# Sequence edits to a minibinder against an archaeal UPF0248 protein

The target was the archaeal UPF0248 protein CBNPKNJC_00002.

Target sequence: MKVREILNKVKWDERMDSDQLEVVYLHRGAPDDLKKIYGREIVNIGTSFLSLKAEGAEIPYHRIVKILYEGEVLFERKK

Starting binder sequence: QSLAEQKAAAVAEVNRIVAENRERMSEIEIGFFLRAKERLTGGPPESDAEEQQIVNDLESMIAYALTELAQ

Modelled complex:
């Protein structure tokens, strides 16, 4: 399942809780160059990037390394 | 291209999807599309930013619905 498909499913499926969605992405300067956000922080799920409430930040999907839902890994970027 | 054109295209796409897939759609799926259209046709938006957000949400909802219909 592609990143955007997972994000859209969590956002629009009434059975899923966006507070249980965790997205880990590459962020230079953060500890281990990784940063985590929760589904409630996402404003828009665009074609090529997601937008966050804070500062209008945008995260391209290729920078996303892992997605978890209720602690279960749904997506993990591999080499 | 323009916000008005994007809105018109989104509404047309919703109408097309419903017309082509109504027999295969659940009440939940139909509800998504009806609420999306209501947001776009319910009155003038308070700002261009709000109208853009509604268009963005509709595009995201359409992508989700198409994925679910494809199973």
């Amino acid at each position: 399942m592609k990143v955007r498909e997972i994000l859209n499913k969590v956002k629009w499926d009434e059975r899923m809780d966006s507070d249980q969605l965790e997205v880990v992405y590459l962020h230079r300067g953060a500890p281990d160059d990784l940063k985590k956000i929760y589904g409630r922080e996402i404003v828009n799920i665009g074609t090529s990037f997601l937008s966050l409430k804070a500062e209008g930040a945008e995260i391209p999907y290729h920078r996303i390394v892992k997605i978890l839902y209720e602690g279960e890994v749904l997506f993990e970027r591999k080499k | 291209q323009s916000l008005a054109e994007q809105k018109a295209a989104a509404v047309a796409e919703v109408n097309r999807i419903v017309a082509e897939n109504r027999e295969r759609m659940s009440e939940i799926e139909i509800g998504f599309f009806l609420r999306a259209k209501e947001r776009l046709t319910g009155g003038p938006p308070e700002s261009d930013a709000e109208e853009q957000q509604i268009v963005n949400d509709l595009e995201s909802m359409i992508a989700y619905a198409l994925t679910e219909l494809a199973q």

Every structure and every effect on binding reported here came from computation, and none from experiment.

## Binder helices 2 and 3

The first design combined Ile28Phe and Glu29Leu in helix 2 with Thr67Val in helix 3. Set against the starting sequence, its predicted binding was superior. Val67 rested against target Glu5, which threonine had only grazed, perhaps because a methyl in place of a hydroxyl suited the aliphatic stem of the glutamate. Phe28 made a faint new contact with target Glu14, position 29 stayed clear of the target, and the unedited binder Glu68 gained a salt bridge to target Lys9. No single edit could be credited, and all three were carried forward as the parent sequence.

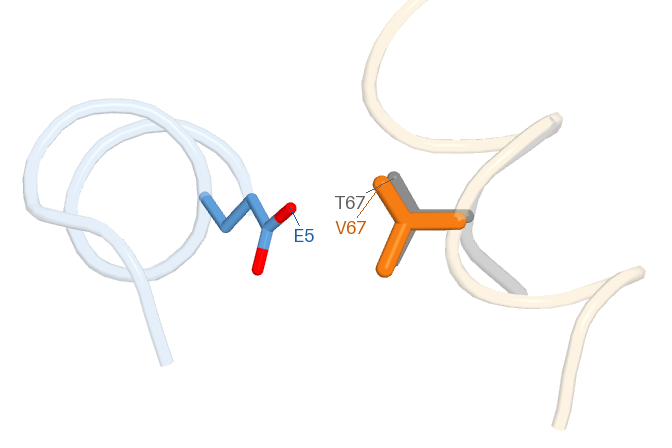
Thr67Val beside target Glu5, with the old side chain in gray, the new one in orange and target residues in blue. The close-ups each come from a single predicted structure, whose polar contacts are dashed; only those that persist from model to model count as bonds in the text.

For Gln52Arg, in helix 3, the model indicated essentially unaltered binding. Neither side chain made a lasting contact with the target, so the added charge apparently had no partner. The parent sequence was retained.

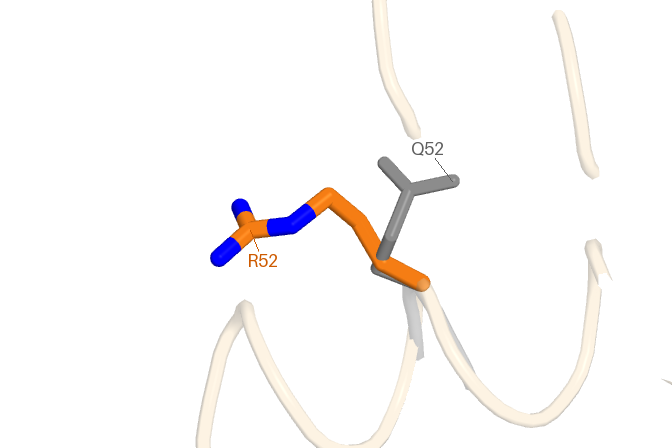
Gln52Arg, with no target residue near enough to be drawn.

I read the prediction for Tyr64Pro as a large loss for binding. From helix 3, the tyrosine had lain against target Asn8, Lys9, Trp12 and Asp13, whereas the variant could not be placed reliably. Proline removed a broad aromatic surface and also lacks the backbone NH needed for helical hydrogen bonding, so either defect could have been responsible.

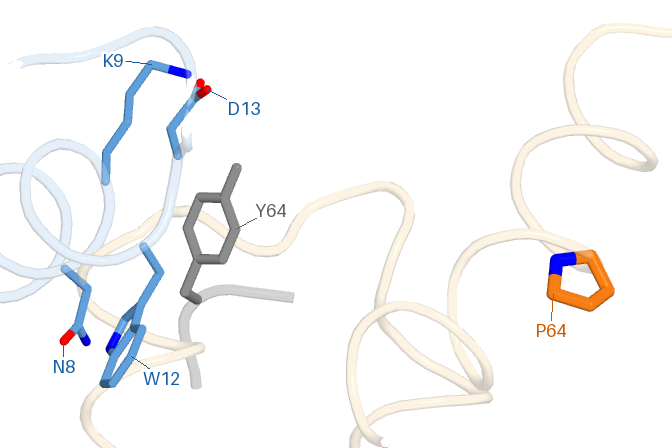
Tyr64Pro, overlaid on the earlier design's pose, with target Asn8, Lys9, Trp12 and Asp13.

Placed in the parent sequence, Phe28Pro appeared unfavorable to predicted binding. The light contact with target Glu14 disappeared. Because that contact had been marginal, strain from proline in helix 2 may also have contributed.

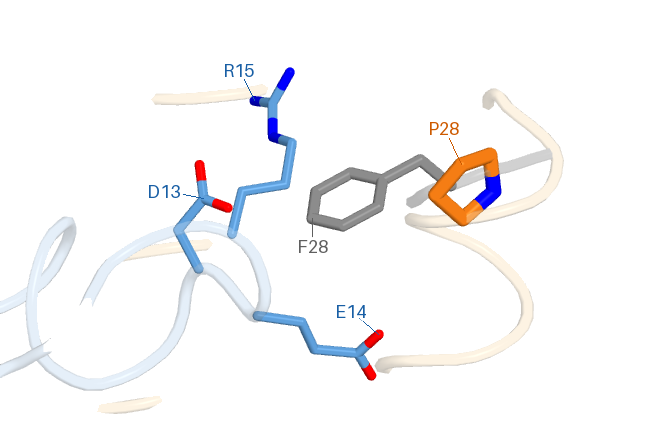
Phe28Pro near target Asp13, Glu14 and Arg15.

Applied to this binder, Gln53Pro was predicted to be highly detrimental. The glutamine had hydrogen-bonded to the backbone of Val43, in a target strand, and the variant had no dependable binding mode. Proline could not supply that side-chain bond and probably disturbed helix 3 as well.

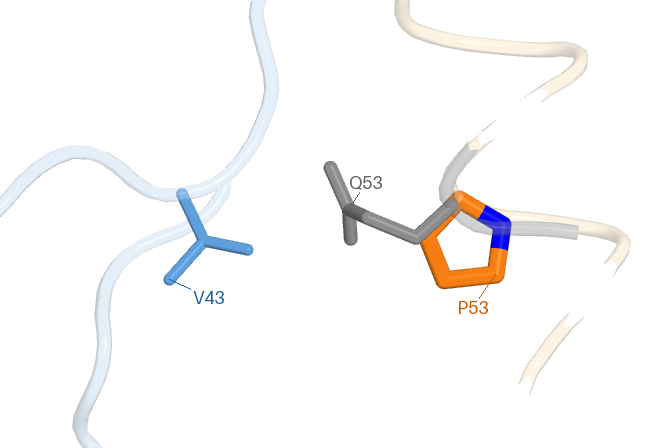
Gln53Pro beside target Val43.

A design carrying Gln53Val, Val67Arg and Glu68Trp was compared with the parent sequence, and its computed binding was far inferior. Its placement was uncertain. The original residues had provided the hydrogen bond to target Val43, the contact with Glu5 and the salt bridge to Lys9. Valine has no polar side-chain group, arginine is much longer than the valine it replaced, and tryptophan is uncharged, but these possible costs could not be separated.

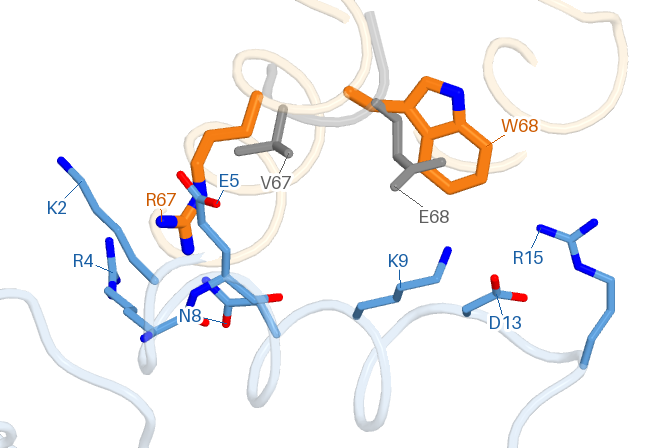
Val67Arg and Glu68Trp, overlaid on the earlier design's pose, with target residues including Glu5, Asn8 and Lys9.

For Phe28Val, Arg35His and Asp57Glu together, the model indicated impaired binding, without settling on a pose. In the parent sequence, Phe28 had brushed target Glu14, Arg35 in helix 2 had formed a salt bridge with it, and Asp57 in helix 3 had paired with target Lys11 while lying against Trp12. Histidine is shorter than arginine and mostly neutral, and glutamate extends the acidic group by one carbon, so either ion pair might have suffered. The design was set aside.

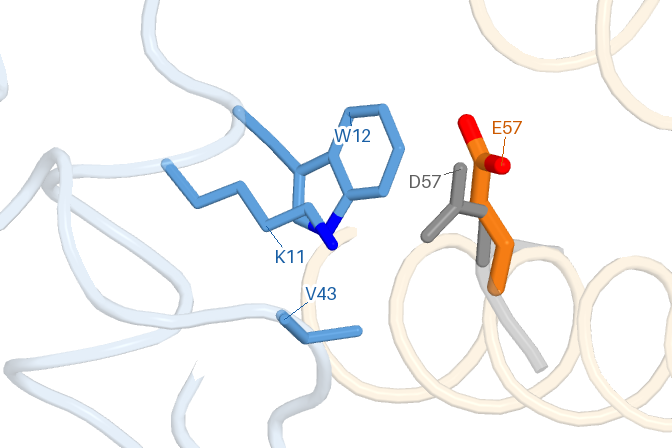
Asp57Glu with target Lys11, Trp12 and Val43.

## Helix 2 and the target loop at Asp13 and Glu14

I took the prediction for Leu34Asp to be a gain for binding. Neither leucine nor aspartate engaged the target steadily, but binder Phe28 acquired a contact with target Asp13. A small adjustment of helix 2 was one possible cause, although the contacts at position 34 offered no explanation. This design became the parent sequence.

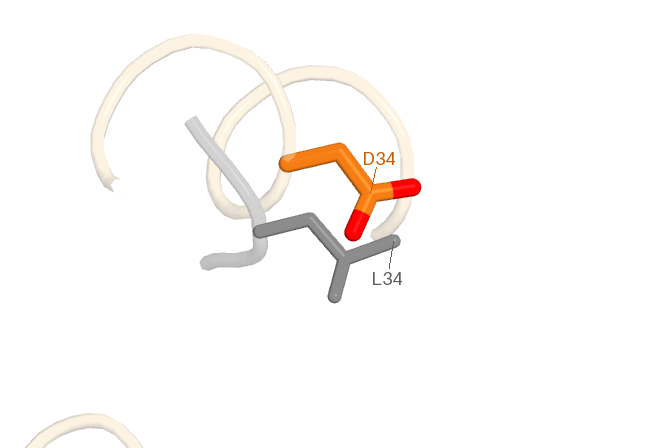
Leu34Asp, with no target residue within drawing range.

In this background, Arg35Met seemed unfavorable to modelled binding. The salt bridge to target Glu14 was lost, as was the contact of binder Phe28 with target Asp13. Methionine is long and flexible but uncharged, which suggested that the positive charge had helped hold helix 2 against this acidic loop. Arginine was kept.

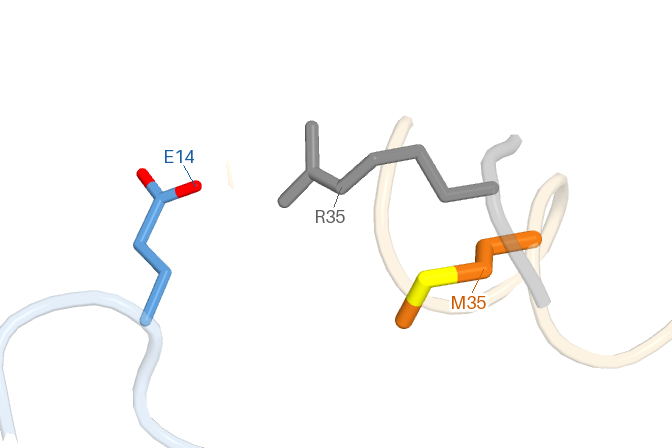
Arg35Met beside target Glu14.

## The target helix from Arg4 to Trp12

Val67Ala was predicted to be strongly detrimental to binding. Alanine scarcely reached target Glu5, and a salt bridge that binder Glu59 had made to target Arg4 in the parent sequence disappeared. Binder Ser60 gained a hydrogen bond to target Asn8 and closer packing with Trp12, which evidently did not compensate. The branched side chain of valine probably supported this end of helix 3.

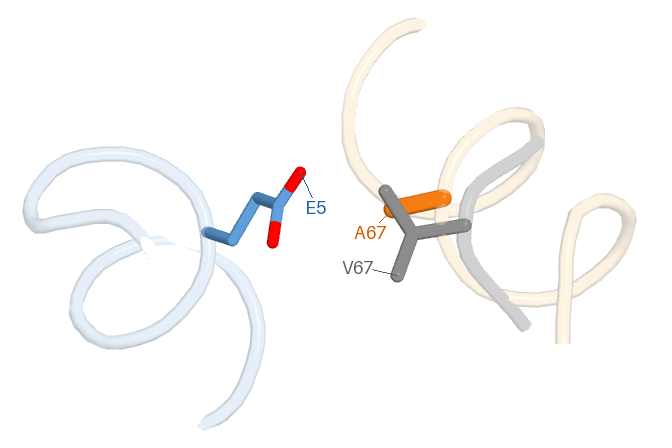
Val67Ala beside target Glu5.

When the Phe32Lys variant was set against the parent sequence, its predicted binding was far superior. Both residues lay against target Trp12 from helix 2. Lysine can lay its methylene chain along an indole ring, and its charge may have suited the ring or the neighboring acidic loop, though these were only inferences. Binder Ser60 gained the hydrogen bond to target Asn8 and packing with Trp12, while the contact of binder Phe28 with Asp13 and the salt bridges from binder Arg35 to Glu14 and Glu59 to Arg4 were lost. The same Ser60 gains had accompanied Val67Ala, so they could not by themselves explain the result. Lys32 was carried into the parent sequence.

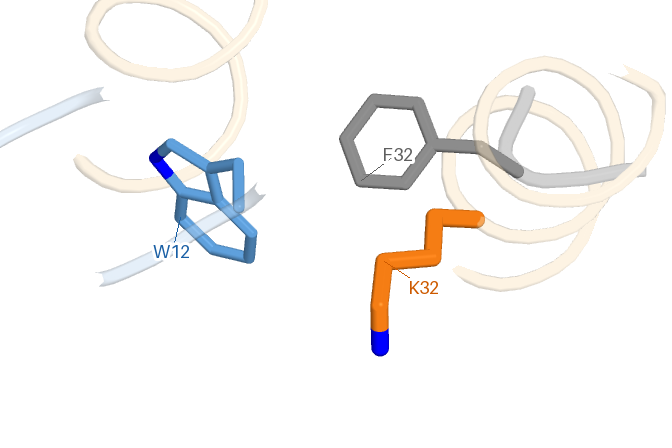
Phe32Lys beside target Trp12, with the old binder overlaid on the new pose.

For Ser60Val, the model indicated severely impaired binding and gave no trustworthy pose. Ser60, in helix 3, had hydrogen-bonded to target Asn8 and Trp12 while fitting closely against the latter. Valine removed the hydroxyl and added a branch, probably too much bulk for a tight, polar site.

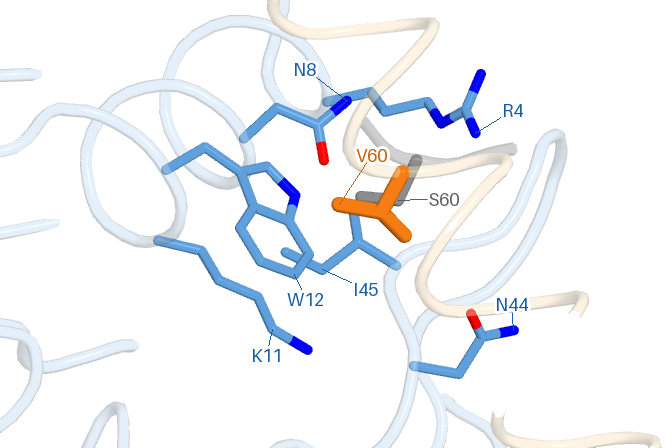
Ser60Val, overlaid on the earlier design's pose, with target residues including Asn8, Lys11 and Trp12.

## Binder helix 1

I regarded Glu23Ala as making no real difference to predicted binding. Neither residue contacted the target consistently, and alanine is readily accommodated in a helix. The parent sequence stayed as it was.

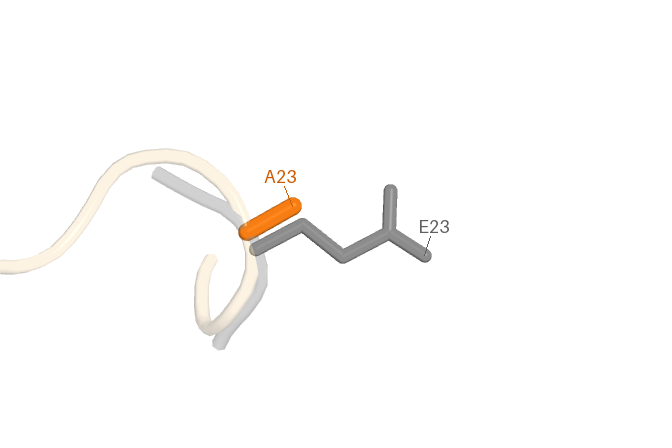
Glu23Ala, with no target residue close enough to appear.

Introduced into the parent sequence, Val18Phe appeared highly unfavorable to computed binding. Position 18 stayed away from the target, and the only change in contacts was a new hydrogen bond from binder Tyr64 to target Asp13, which did not account for the decline. The larger ring may have crowded the binder's own helices.

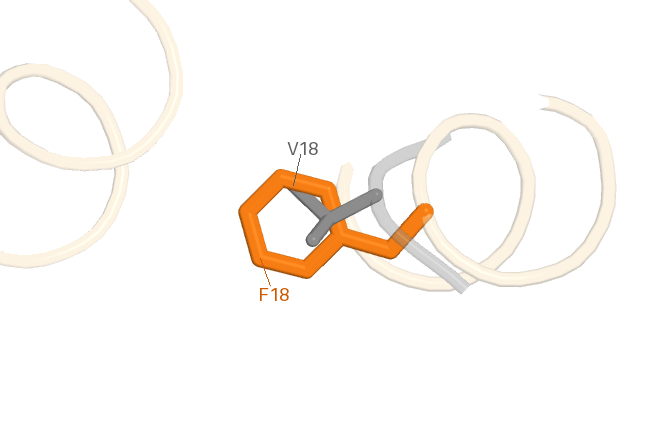
Val18Phe, with no target residue nearby to draw.

Applied to this binder, Lys7Ala was predicted to be detrimental. Neither side chain had a stable target contact, leaving the result unexplained at the interface. An effect on the fold or overall charge was possible, and lysine was retained.

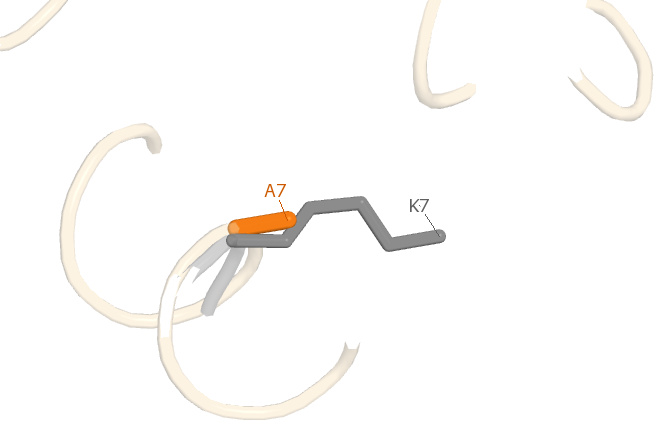
Lys7Ala, with no target residue close enough to be shown.

## The target-facing surfaces of helices 2 and 3

The design with Phe28Leu, Glu59Asp and Glu68Ser was compared with the parent sequence, and its modelled binding was inferior. Leu28 lay against target Glu14, as phenylalanine by then did, and Asp59 skimmed target Arg4, as glutamate had. Ser68, short and neutral, lost the salt bridge to target Lys9, and binder Lys32 lost its contact with Trp12. Those losses were plausible causes, but no edit was isolated.

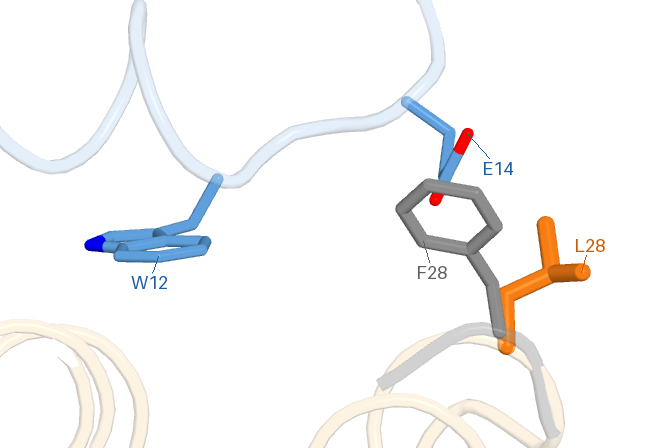
Phe28Leu with target Trp12 and Glu14.

For Phe28Tyr, Asn56Met and Glu68Arg together, the model indicated greatly impaired binding. Tyr28 preserved the contact with target Glu14, and Met56, in helix 3, preserved that with target Asn44. Arg68, however, put a positive charge beside target Lys9 where a salt bridge had been. Binder Ser60 also lost its packing with Trp12, while Tyr64 gained a hydrogen bond to Asp13. Charge repulsion was the likeliest explanation, although the other edits could have contributed.

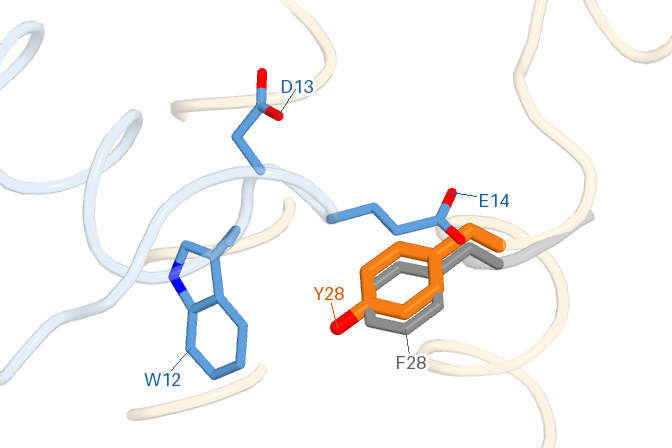
Phe28Tyr with target Trp12, Asp13 and Glu14.

I read the prediction for Lys32Ala, Ser60Ile and Met61Trp together as a large loss for binding. All three original residues had bordered target Trp12, and the variant could not be positioned with confidence. Alanine shortened one side chain, tryptophan enlarged another, and isoleucine removed the hydroxyl that had bonded to target Asn8 and Trp12. The result was consistent with Ser60Val, but could not be assigned to position 60 alone.

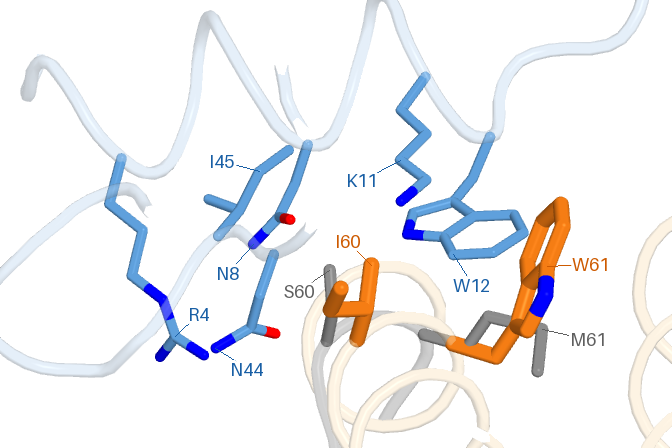
Ser60Ile and Met61Trp, overlaid on the earlier design's pose, with target residues including Asn8, Trp12 and Asn44.

## The interface as a whole

The best design was the one obtained with Phe32Lys, which also carried Ile28Phe, Glu29Leu, Leu34Asp and Thr67Val. Its interface was modelled with confidence, and its predicted binding was far better than that of the starting sequence.

Final binder sequence: QSLAEQKAAAVAEVNRIVAENRERMSEFLIGKFDRAKERLTGGPPESDAEEQQIVNDLESMIAYALVELAQ

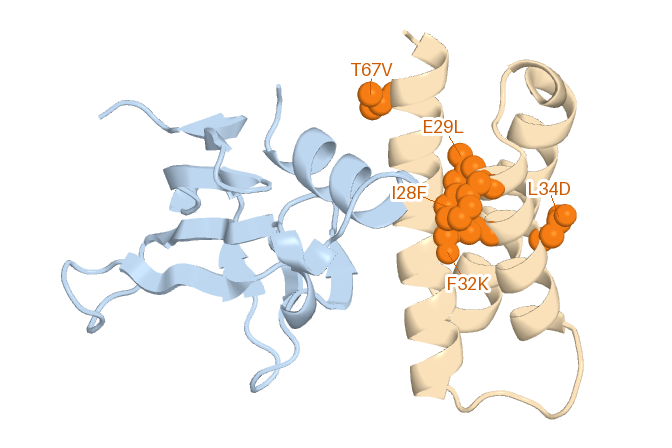
The whole final complex, with the target in pale blue, the binder in pale orange and side chains that differ from the start as orange spheres.

The predictions favored a binder that surrounded target Trp12, using Lys32 from helix 2 and Asp57, Ser60, Met61 and Tyr64 from helix 3. Lysine was much preferred to phenylalanine at position 32. Position 60 appeared to need a small hydrogen-bonding side chain, and position 64 offered a broad aromatic face, although it was tested only against proline.

Around this center, the favored design paired acidic Asp57 and Glu68 with target Lys11 and Lys9, and set a compact, branched Val67 against target Glu5. Gln53 supplied a polar group to the backbone of target Val43, Asn56 lay against target Asn44, and Phe28 against target Glu14. Support for the particular side chains at 56, 57, 61 and 68 came only from contacts and combined edits. Arg35 was preferred to methionine while it paired with target Glu14, a salt bridge absent from the final model.

The predictions argued against proline in the contacting helices, branched hydrophobic residues at 60, alanine at 67 and, less directly, a positive charge at 68. Away from the target, they favored Asp34 and tolerated the edits at 23 and 52, but disfavored phenylalanine at 18 and alanine at 7, so a position without target contacts was not necessarily free to change.